# Swapping nanobody residues against an Actinomycetota metallopeptidase

The target is a metallopeptidase family protein from Actinomycetota, possibly a single domain of it.

Target sequence: MVDVTPEEFEELVADALDEVPPDLLDLLDNVVFLVEDEAPADDPDLLGLYEGIPQTERDAGWGLANLPDTIRLFRGPLTRMCEDREDLREEVVITVVHEIAHHFGIDEQALHDLGWG

Starting nanobody, numbered sequentially along the chain: QVQLVESGGGLVQAGGSLRLSCAASGRTSSIRGMGWFRQAPGKEREIVGAIRFLIPSPYYADSVRGRVTISRDYAQNTVYLQMNSLKPEDTAVYYCAALVKESGSAMRREESYQYWGQGTQVTVSS

Co-folded model of the target and the binder:
């Protein structure tokens, strides 16, 4: 278990994002990354989560049409599985790549072709 | 290449407000953040504030804390600097600049910004 403050975790996520293949990040359109202390109570080991703005909220509110989708990263679960900050940084990169790949239906070969591997 | 264009500068009375805009065009997919800097006559250029695009946590310099807000229009690659309670010492040329890295230490350092606008004059009269 590695010990980082929320502020330290956010900076580590920023460092990790600089290591994600740029072509993979370029798939994201109007998406932001948010850091959270803990995963939802019904899935406490969840490392990351892609959430879109529901279509009903976009249709119901004129201001909601421009809100970004989010990828959430959960500090608690991630820090509990890692031994040090280097492990944590690497695990954050893996989690981000996994969330993007899962959302866009990208298999391992396509990830390799985009520079992951 | 990336081109940055500032707008919204002008003359304003002390206590007033202005909103500056910085529109990015060109190869904007490489941009990871944008900052605002200012340079008053006879002084060195200083950071006002910055925002990262992927982790939207803004930074503000102490000299403007509580009086400015940075926001982003995700659809148009435009960043705004809302300035309130303006003082004569806020008179300066304001520059926007763009980063290609997400790292937080880079966003506070002028030397890390790769692309710069030409600046817009803000003049605060007493």
């Amino acid at each position: 278990m590695v010990d980082v403050t929320p502020e330290e975790f956010e900076e580590l996520v920023a460092d990790a994002l600089d290591e994600v293949p740029p072509d993979l990040l370029d798939l994201l359109d109007n998406v932001v990354f948010l850091v959270e202390d803990e995963a939802p109570a019904d899935d406490p080991d969840l490392l990351g989560l892609y959430e879109g703005i529901p279509q009903t909220e976009r249709d119901a509110g004129w201001g909601l049409a421009n809100l970004p989708d989010t990828i959430r990263l959960f500090r608690g679960p991630l820090t509990r599985m890692c031994e040090d900050r280097e492990d944590l940084r690497e695990e954050v990169v893996i989690t981000v790549v996994h969330e993007i790949a899962h959302h866009f239906g990208i298999d391992e070969q396509a990830l390799h072709d985009l520079g992951w591997g | 290449q990336v081109q940055l264009v500032e707008s919204g500068g002008g003359l304003v009375q002390a206590g007033g407000s202005l909103r500056l805009s910085c529109a990015a065009s060109g190869r904007t997919s490489s941009i990871r953040g944008m900052g605002w800097f200012r340079q008053a006559p006879g002084k060195e250029r200083e950071i006002v504030g910055a925002i990262r695009f992927l982790i939207p946590s803004p930074y503000y310099a102490d000299s403007v804390r509580g009086r400015v807000t940075i926001s982003r229009d995700y659809a148009q690659n435009t960043v705004y600097l809302q300035m309130n309670s303006l003082k004569p010492e806020d008179t300066a040329v304001y520059y926007c600049a763009a980063l290609v890295k997400e790292s937080g230490s880079a966003m506070r350092r002028e030397e890390s910004y790769q692309y710069w606008g030409q600046g817009t004059q803000v003049t605060v009269s007493s």

Nothing here was measured in a lab: the structures and all effects on binding are a model's predictions.

## Step 1: Isoleucine 55 to tyrosine, glycine 104 to valine

The binder's Ile55, in CDR2, rests against the target's Glu10, Val13, Ala14 and Leu17. In CDR3, the backbone of Gly104 hydrogen-bonds to the target's Glu11.

The pair is predicted to diminish binding sharply, leaving no reliable docking position. Both swaps add bulk, so either could crowd the target's helix. The starting design remains the incumbent.

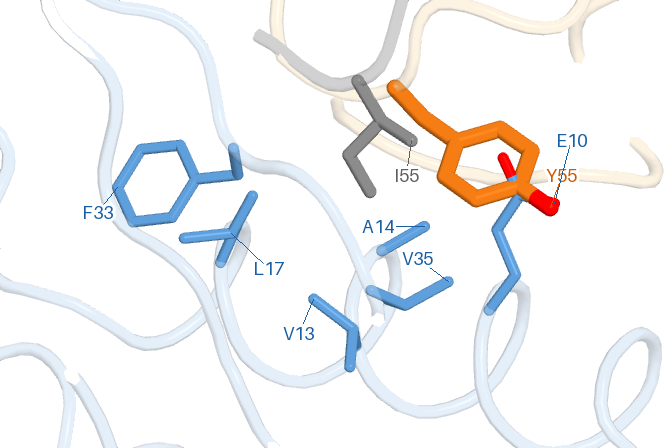
Isoleucine 55 (gray) to tyrosine (orange), overlaid on the incumbent's pose, with target residues including Glu10, Ala14 and Leu17 in blue. These views use one predicted model apiece and draw its polar contacts as dashes; the text follows the consensus of the predictions, so the two can differ.

## Step 2: Serine 29 to phenylalanine, arginine 32 to proline

Both residues sit in CDR1. Ser29 grazes the target's Asp26, while Arg32 brushes its Leu25 and Asp26.

The modelled interface deteriorates badly, and the variant finds no convincing placement. A bulky ring or a stiffened backbone could disturb the loop, and proline also removes a positive charge near an acid.

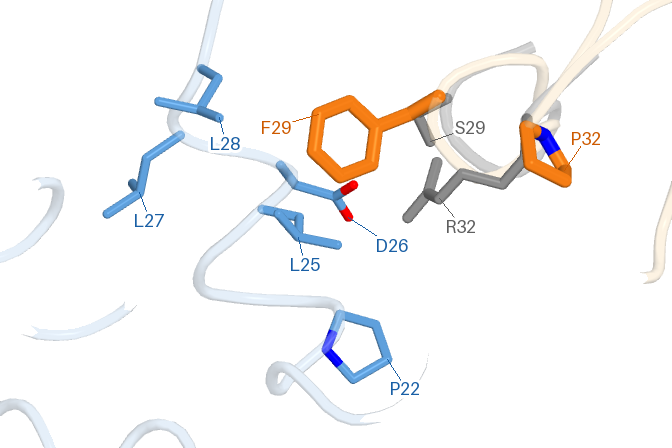
Serine 29 to phenylalanine and arginine 32 to proline, overlaid on the incumbent's pose near the target's Leu25 and Asp26.

## Step 3: Leucine 54 to proline, serine 57 to glycine

In CDR2, Leu54 nestles against the target's Leu17, Leu25 and Phe33 and shares a backbone hydrogen bond with Phe33. Ser57 hydrogen-bonds to the target's Glu10.

Predicted binding falls steeply, with no dependable pose. Proline cannot donate a backbone hydrogen bond and glycine has no hydroxyl, so both links may suffer.

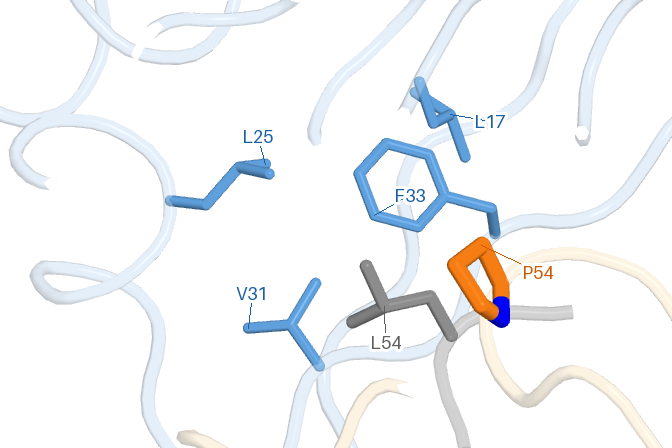
Leucine 54 to proline, with the target's Leu17, Leu25, Val31 and Phe33.

## Step 4: Leucine 54 to valine, serine 57 to tyrosine

These swaps alter the same hydrophobic contact and the same bond to the target's Glu10.

The modelled interface deteriorates greatly, and docking is uncertain. Valine may be too short to fill leucine's place, or tyrosine too large for serine's.

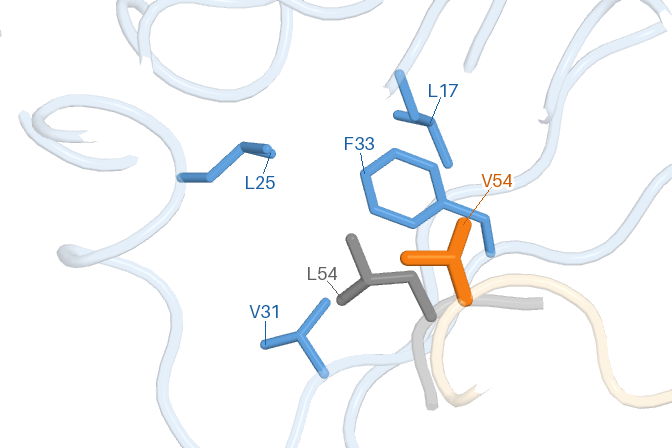
Leucine 54 to valine, overlaid on the incumbent's pose beside the target's Leu17, Leu25 and Phe33.

## Step 5: Serine 29 to threonine, leucine 54 to aspartate

Ser29 lies at the rim near the target's Asp26, whereas Leu54 sits among nonpolar side chains.

Together the swaps are predicted to diminish binding severely, and no trustworthy pose emerges. Burying a charge is the likelier problem, though threonine's share is unknown.

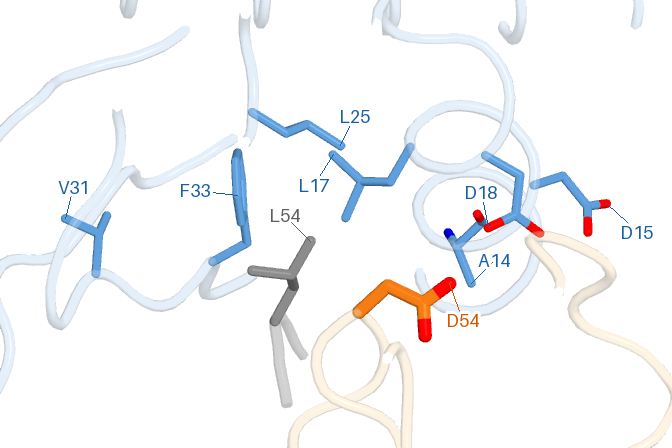
Leucine 54 to aspartate, overlaid on the incumbent's pose among the target's Leu17, Asp18, Leu25 and Phe33.

## Step 6: Serine 103 to aspartate

CDR3's Ser103 hydrogen-bonds to the target's Asp15 and, through its backbone, to the target's Asp18.

The swap is predicted to diminish binding, less drastically than the earlier ones, though the pose is again unreliable. The neighbouring acids probably repel the added negative charge.

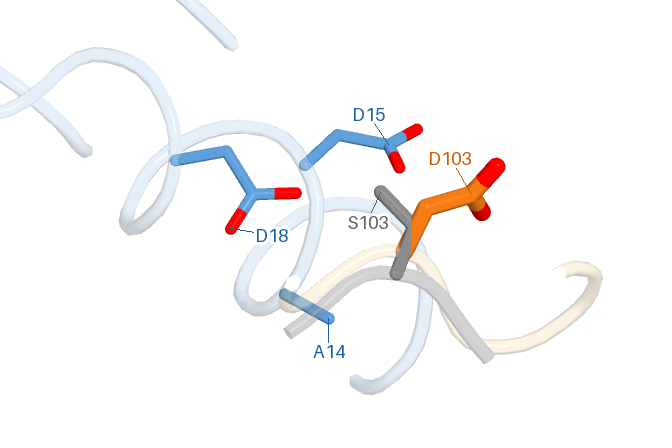
Serine 103 to aspartate, overlaid on the incumbent's pose by the target's Asp15 and Asp18.

## Step 7: Serine 29 to tyrosine

This time Ser29, with its faint contact to the target's Asp26, changes alone.

The modelled interface deteriorates sharply, with no settled placement. So light a contact hardly explains this, but CDR1 may have no room for a large ring here.

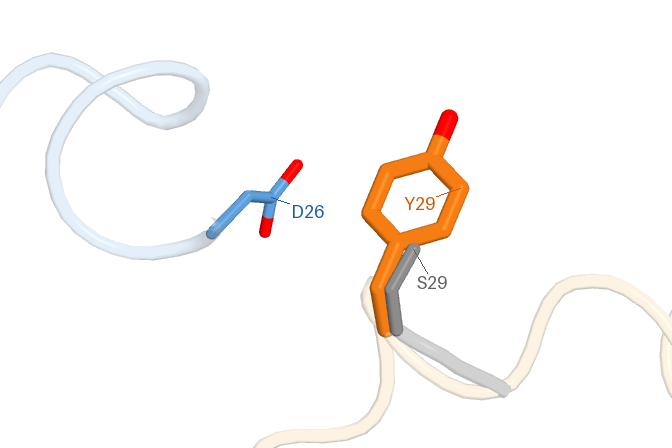
Serine 29 to tyrosine, overlaid on the incumbent's pose near the target's Asp26.

## Step 8: Lysine 101 to asparagine

Lys101, in CDR3, only skims the target's Asp18.

Predicted binding drops a long way, and the model cannot place the variant reliably. Lysine's charge may attract this acidic surface even without a close contact. The starting design is still the incumbent.

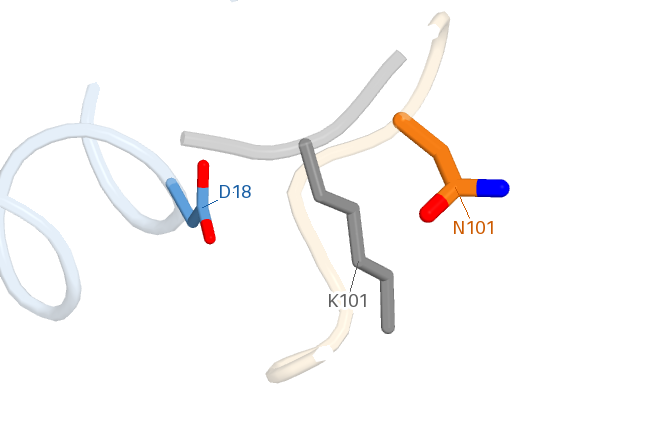
Lysine 101 to asparagine, overlaid on the incumbent's pose near the target's Asp18.

## Step 9: Glutamate 102 to phenylalanine

CDR3's Glu102 lies against the target's Ala14 and Leu17, with a backbone hydrogen bond to the target's Asp18.

The swap is predicted to boost binding greatly, making this the new incumbent. Phe102 keeps those interactions and also presses against Asp18. A nonpolar ring probably suits this patch of helix better than an acid does. Meanwhile, the binder's Ile55 and Pro56 lose touch with the target's Val13 and Val32, respectively.

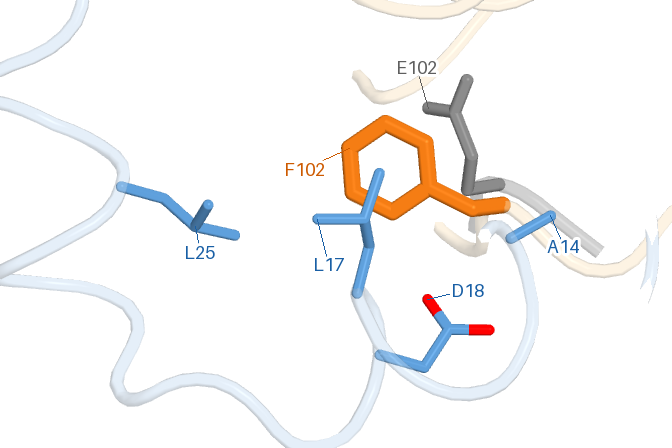
Glutamate 102 to phenylalanine, with the target's Ala14, Leu17, Asp18 and Leu25.

## Step 10: Isoleucine 55 to leucine

The binder's Ile55 now touches the target's Glu10, Ala14 and Leu17.

The modelled interface improves, and leucine joins Phe102 in the incumbent. Leu55 keeps Ala14 and Leu17 but leaves Glu10, while neighbouring Pro56 regains the target's Val32. Branching farther from the backbone may let CDR2 settle more comfortably.

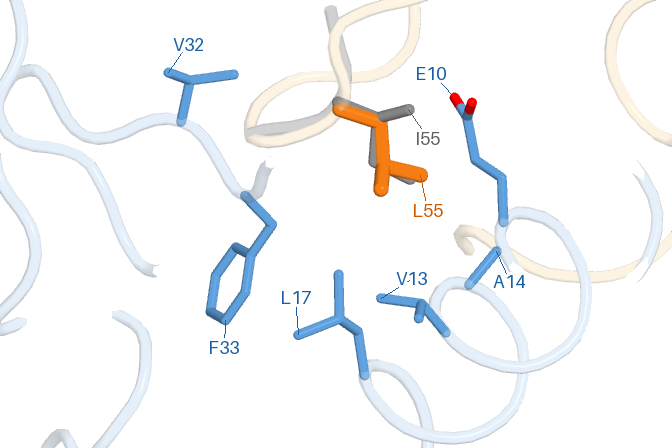
Isoleucine 55 to leucine, with the target's Glu10, Ala14, Leu17 and Val32.

## Step 11: Leucine 99 to isoleucine

Leu99, in CDR3, has no lasting contact with the target.

Predicted binding diminishes substantially, so leucine stays. Ile99 makes no lasting contact either, but the interface shifts. The binder's Leu54 trades the target's Leu28 and Val31 for Leu25, and its Leu55 loses the target's Leu17. New contacts, including a salt bridge from the binder's Arg32 to the target's Asp26, do not compensate. Position 99 may support the binding loops from within.

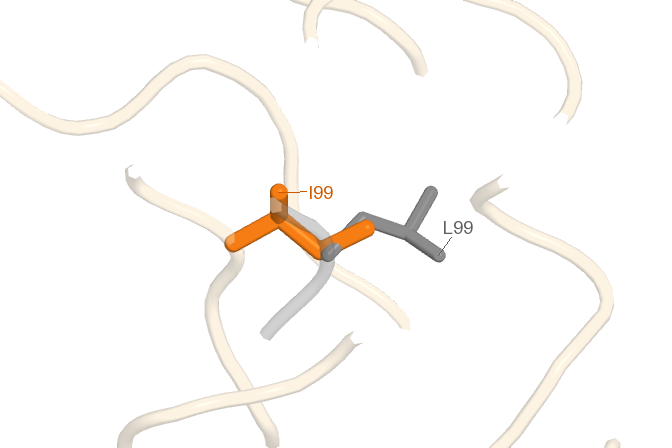
Leucine 99 to isoleucine, with no target residue close enough to draw.

## Step 12: Serine 29 to asparagine, valine 100 to glutamate

Ser29 grazes the target's Asp26, and CDR3's Val100 has no persistent partner on the target.

The pair is predicted to boost binding, and both swaps enter the incumbent. Asn29 still only grazes Asp26, and Glu100 makes no steady contact. However, the binder's Arg32 now forms a salt bridge with Asp26, and its framework residue Tyr74 leans on and hydrogen-bonds to the target's Asp29. The benefit seems indirect and cannot be assigned to either swap alone.

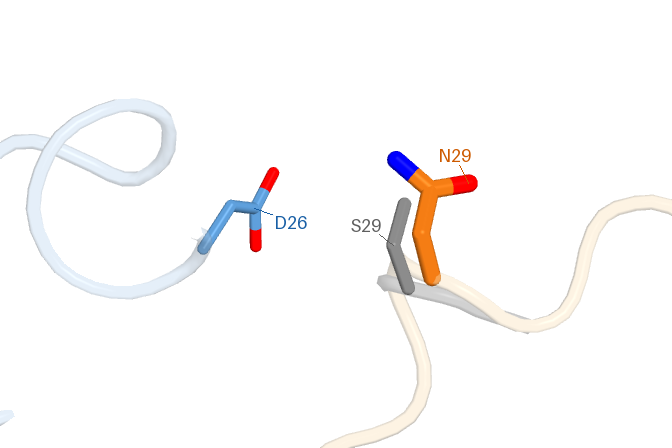
Serine 29 to asparagine, beside the target's Asp26.

## Step 13: Phenylalanine 102 to glutamine

In the incumbent, Phe102 covers the target's Ala14, Leu17, Asp18 and Leu25.

The modelled interface deteriorates heavily, so the ring stays. Gln102 keeps Ala14, Leu17 and the backbone bond to Asp18, but loses the packing against Asp18 and Leu25. The binder's Leu54 and Leu55 shift as in step 11, although its Arg52 gains a salt bridge to the target's Glu10. Since neutral glutamine also fares poorly, phenylalanine's advantage probably goes beyond removing glutamate's charge.

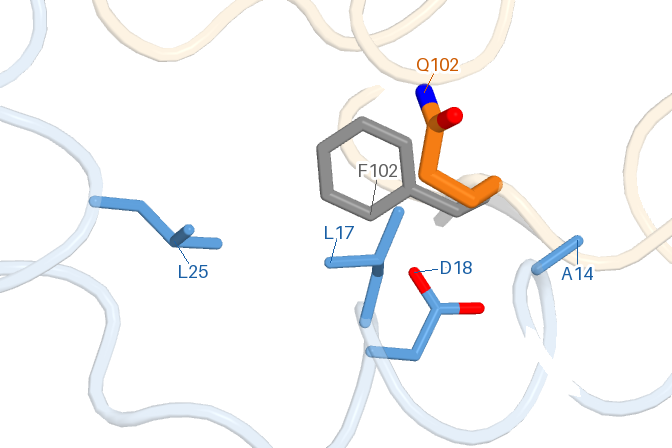
Phenylalanine 102 to glutamine, with the target's Ala14, Leu17, Asp18 and Leu25.

## Step 14: Arginine 32 to glutamine, leucine 55 to isoleucine

The binder's Arg32 pairs with the target's Asp26, and its Leu55 rests on the target's Ala14 and Leu17.

These swaps are predicted to diminish binding sharply, leaving the docking in doubt. Glutamine cannot form the salt bridge, and isoleucine undoes step 10, so both may contribute.

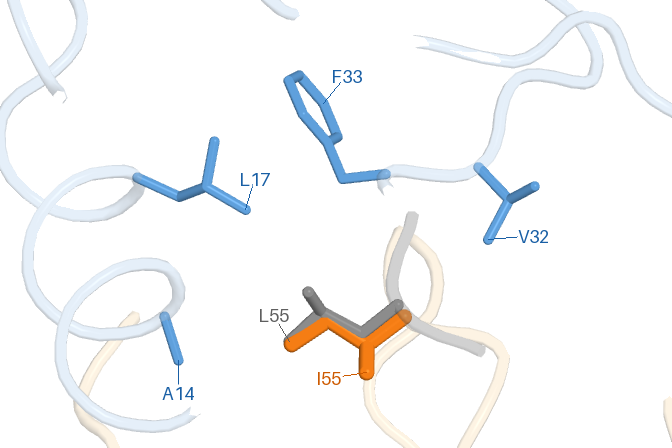
Leucine 55 to isoleucine, overlaid on the incumbent's pose by the target's Ala14, Leu17, Val32 and Phe33.

## Step 15: Asparagine 29 to glutamate, proline 56 to glycine

Asn29 lightly touches the target's Asp26, while CDR2's Pro56 lies against Val32 and Leu34 on a target strand.

The modelled interface deteriorates markedly, and the incumbent holds. Glu29 still skims Asp26, but Gly56 merely brushes the target's Phe33. The binder's Leu54 loses the target's Val31, and its Tyr74 lets go of the target's Asp29. Glycine may loosen CDR2, and glutamate may be repelled by Asp26.

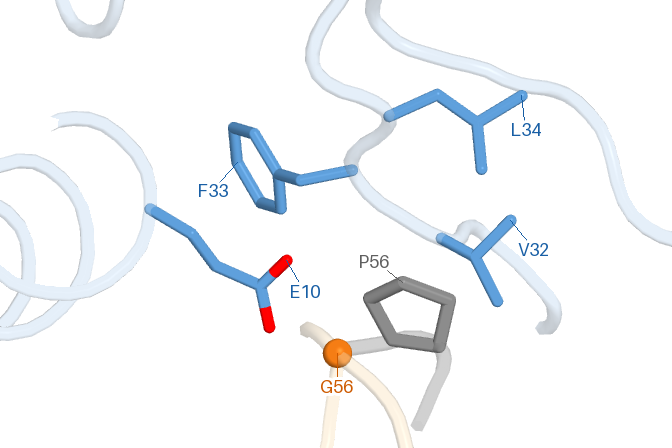
Proline 56 to glycine, with the target's Glu10, Val32, Phe33 and Leu34.

## The resulting design

The best design comes from step 12 and carries Asn29, Leu55, Glu100 and Phe102. Its interface is confidently modelled, and it is predicted to bind far better than the start.

Final sequence: QVQLVESGGGLVQAGGSLRLSCAASGRTNSIRGMGWFRQAPGKEREIVGAIRFLLPSPYYADSVRGRVTISRDYAQNTVYLQMNSLKPEDTAVYYCAALEKFSGSAMRREESYQYWGQGTQVTVSS

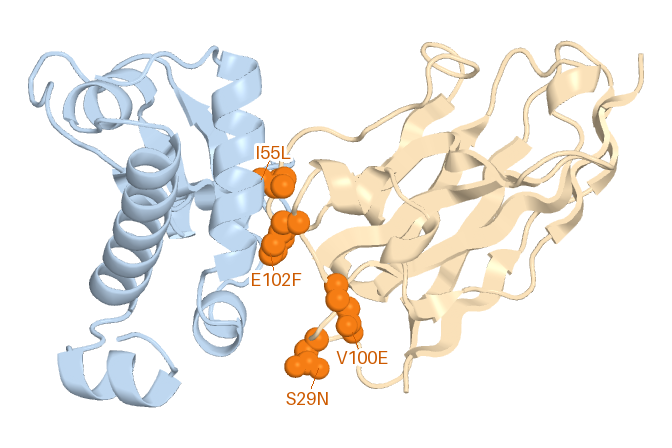
The final complex, with the target pale blue, the binder pale orange and the changed side chains as orange spheres.

## What this target wants

The predictions favor nonpolar side chains at the centre. Binder position 102 does best with an aromatic ring spanning the target's Ala14, Leu17, Asp18 and Leu25, and position 55 with leucine on Ala14 and Leu17. The binder's Leu54 fits against the target's Leu28, Val31 and Phe33, bonding to the Phe33 backbone, while its Pro56 covers the target's Val32 and Leu34. Positions 54 and 56 only changed alongside other swaps, so their preferences are less certain.

Around that core, the favored design meets the target's acids with polar partners: Arg32 with Asp26, Tyr74 with Asp29, and the backbones of Ser103 and Gly104 with Asp18 and Glu11.

The predictions argue against an acid at binder position 103, a polar side chain at 102 and a large ring at 29. They also favor keeping Leu99 and Lys101, which seem to matter despite making little or no contact with the target.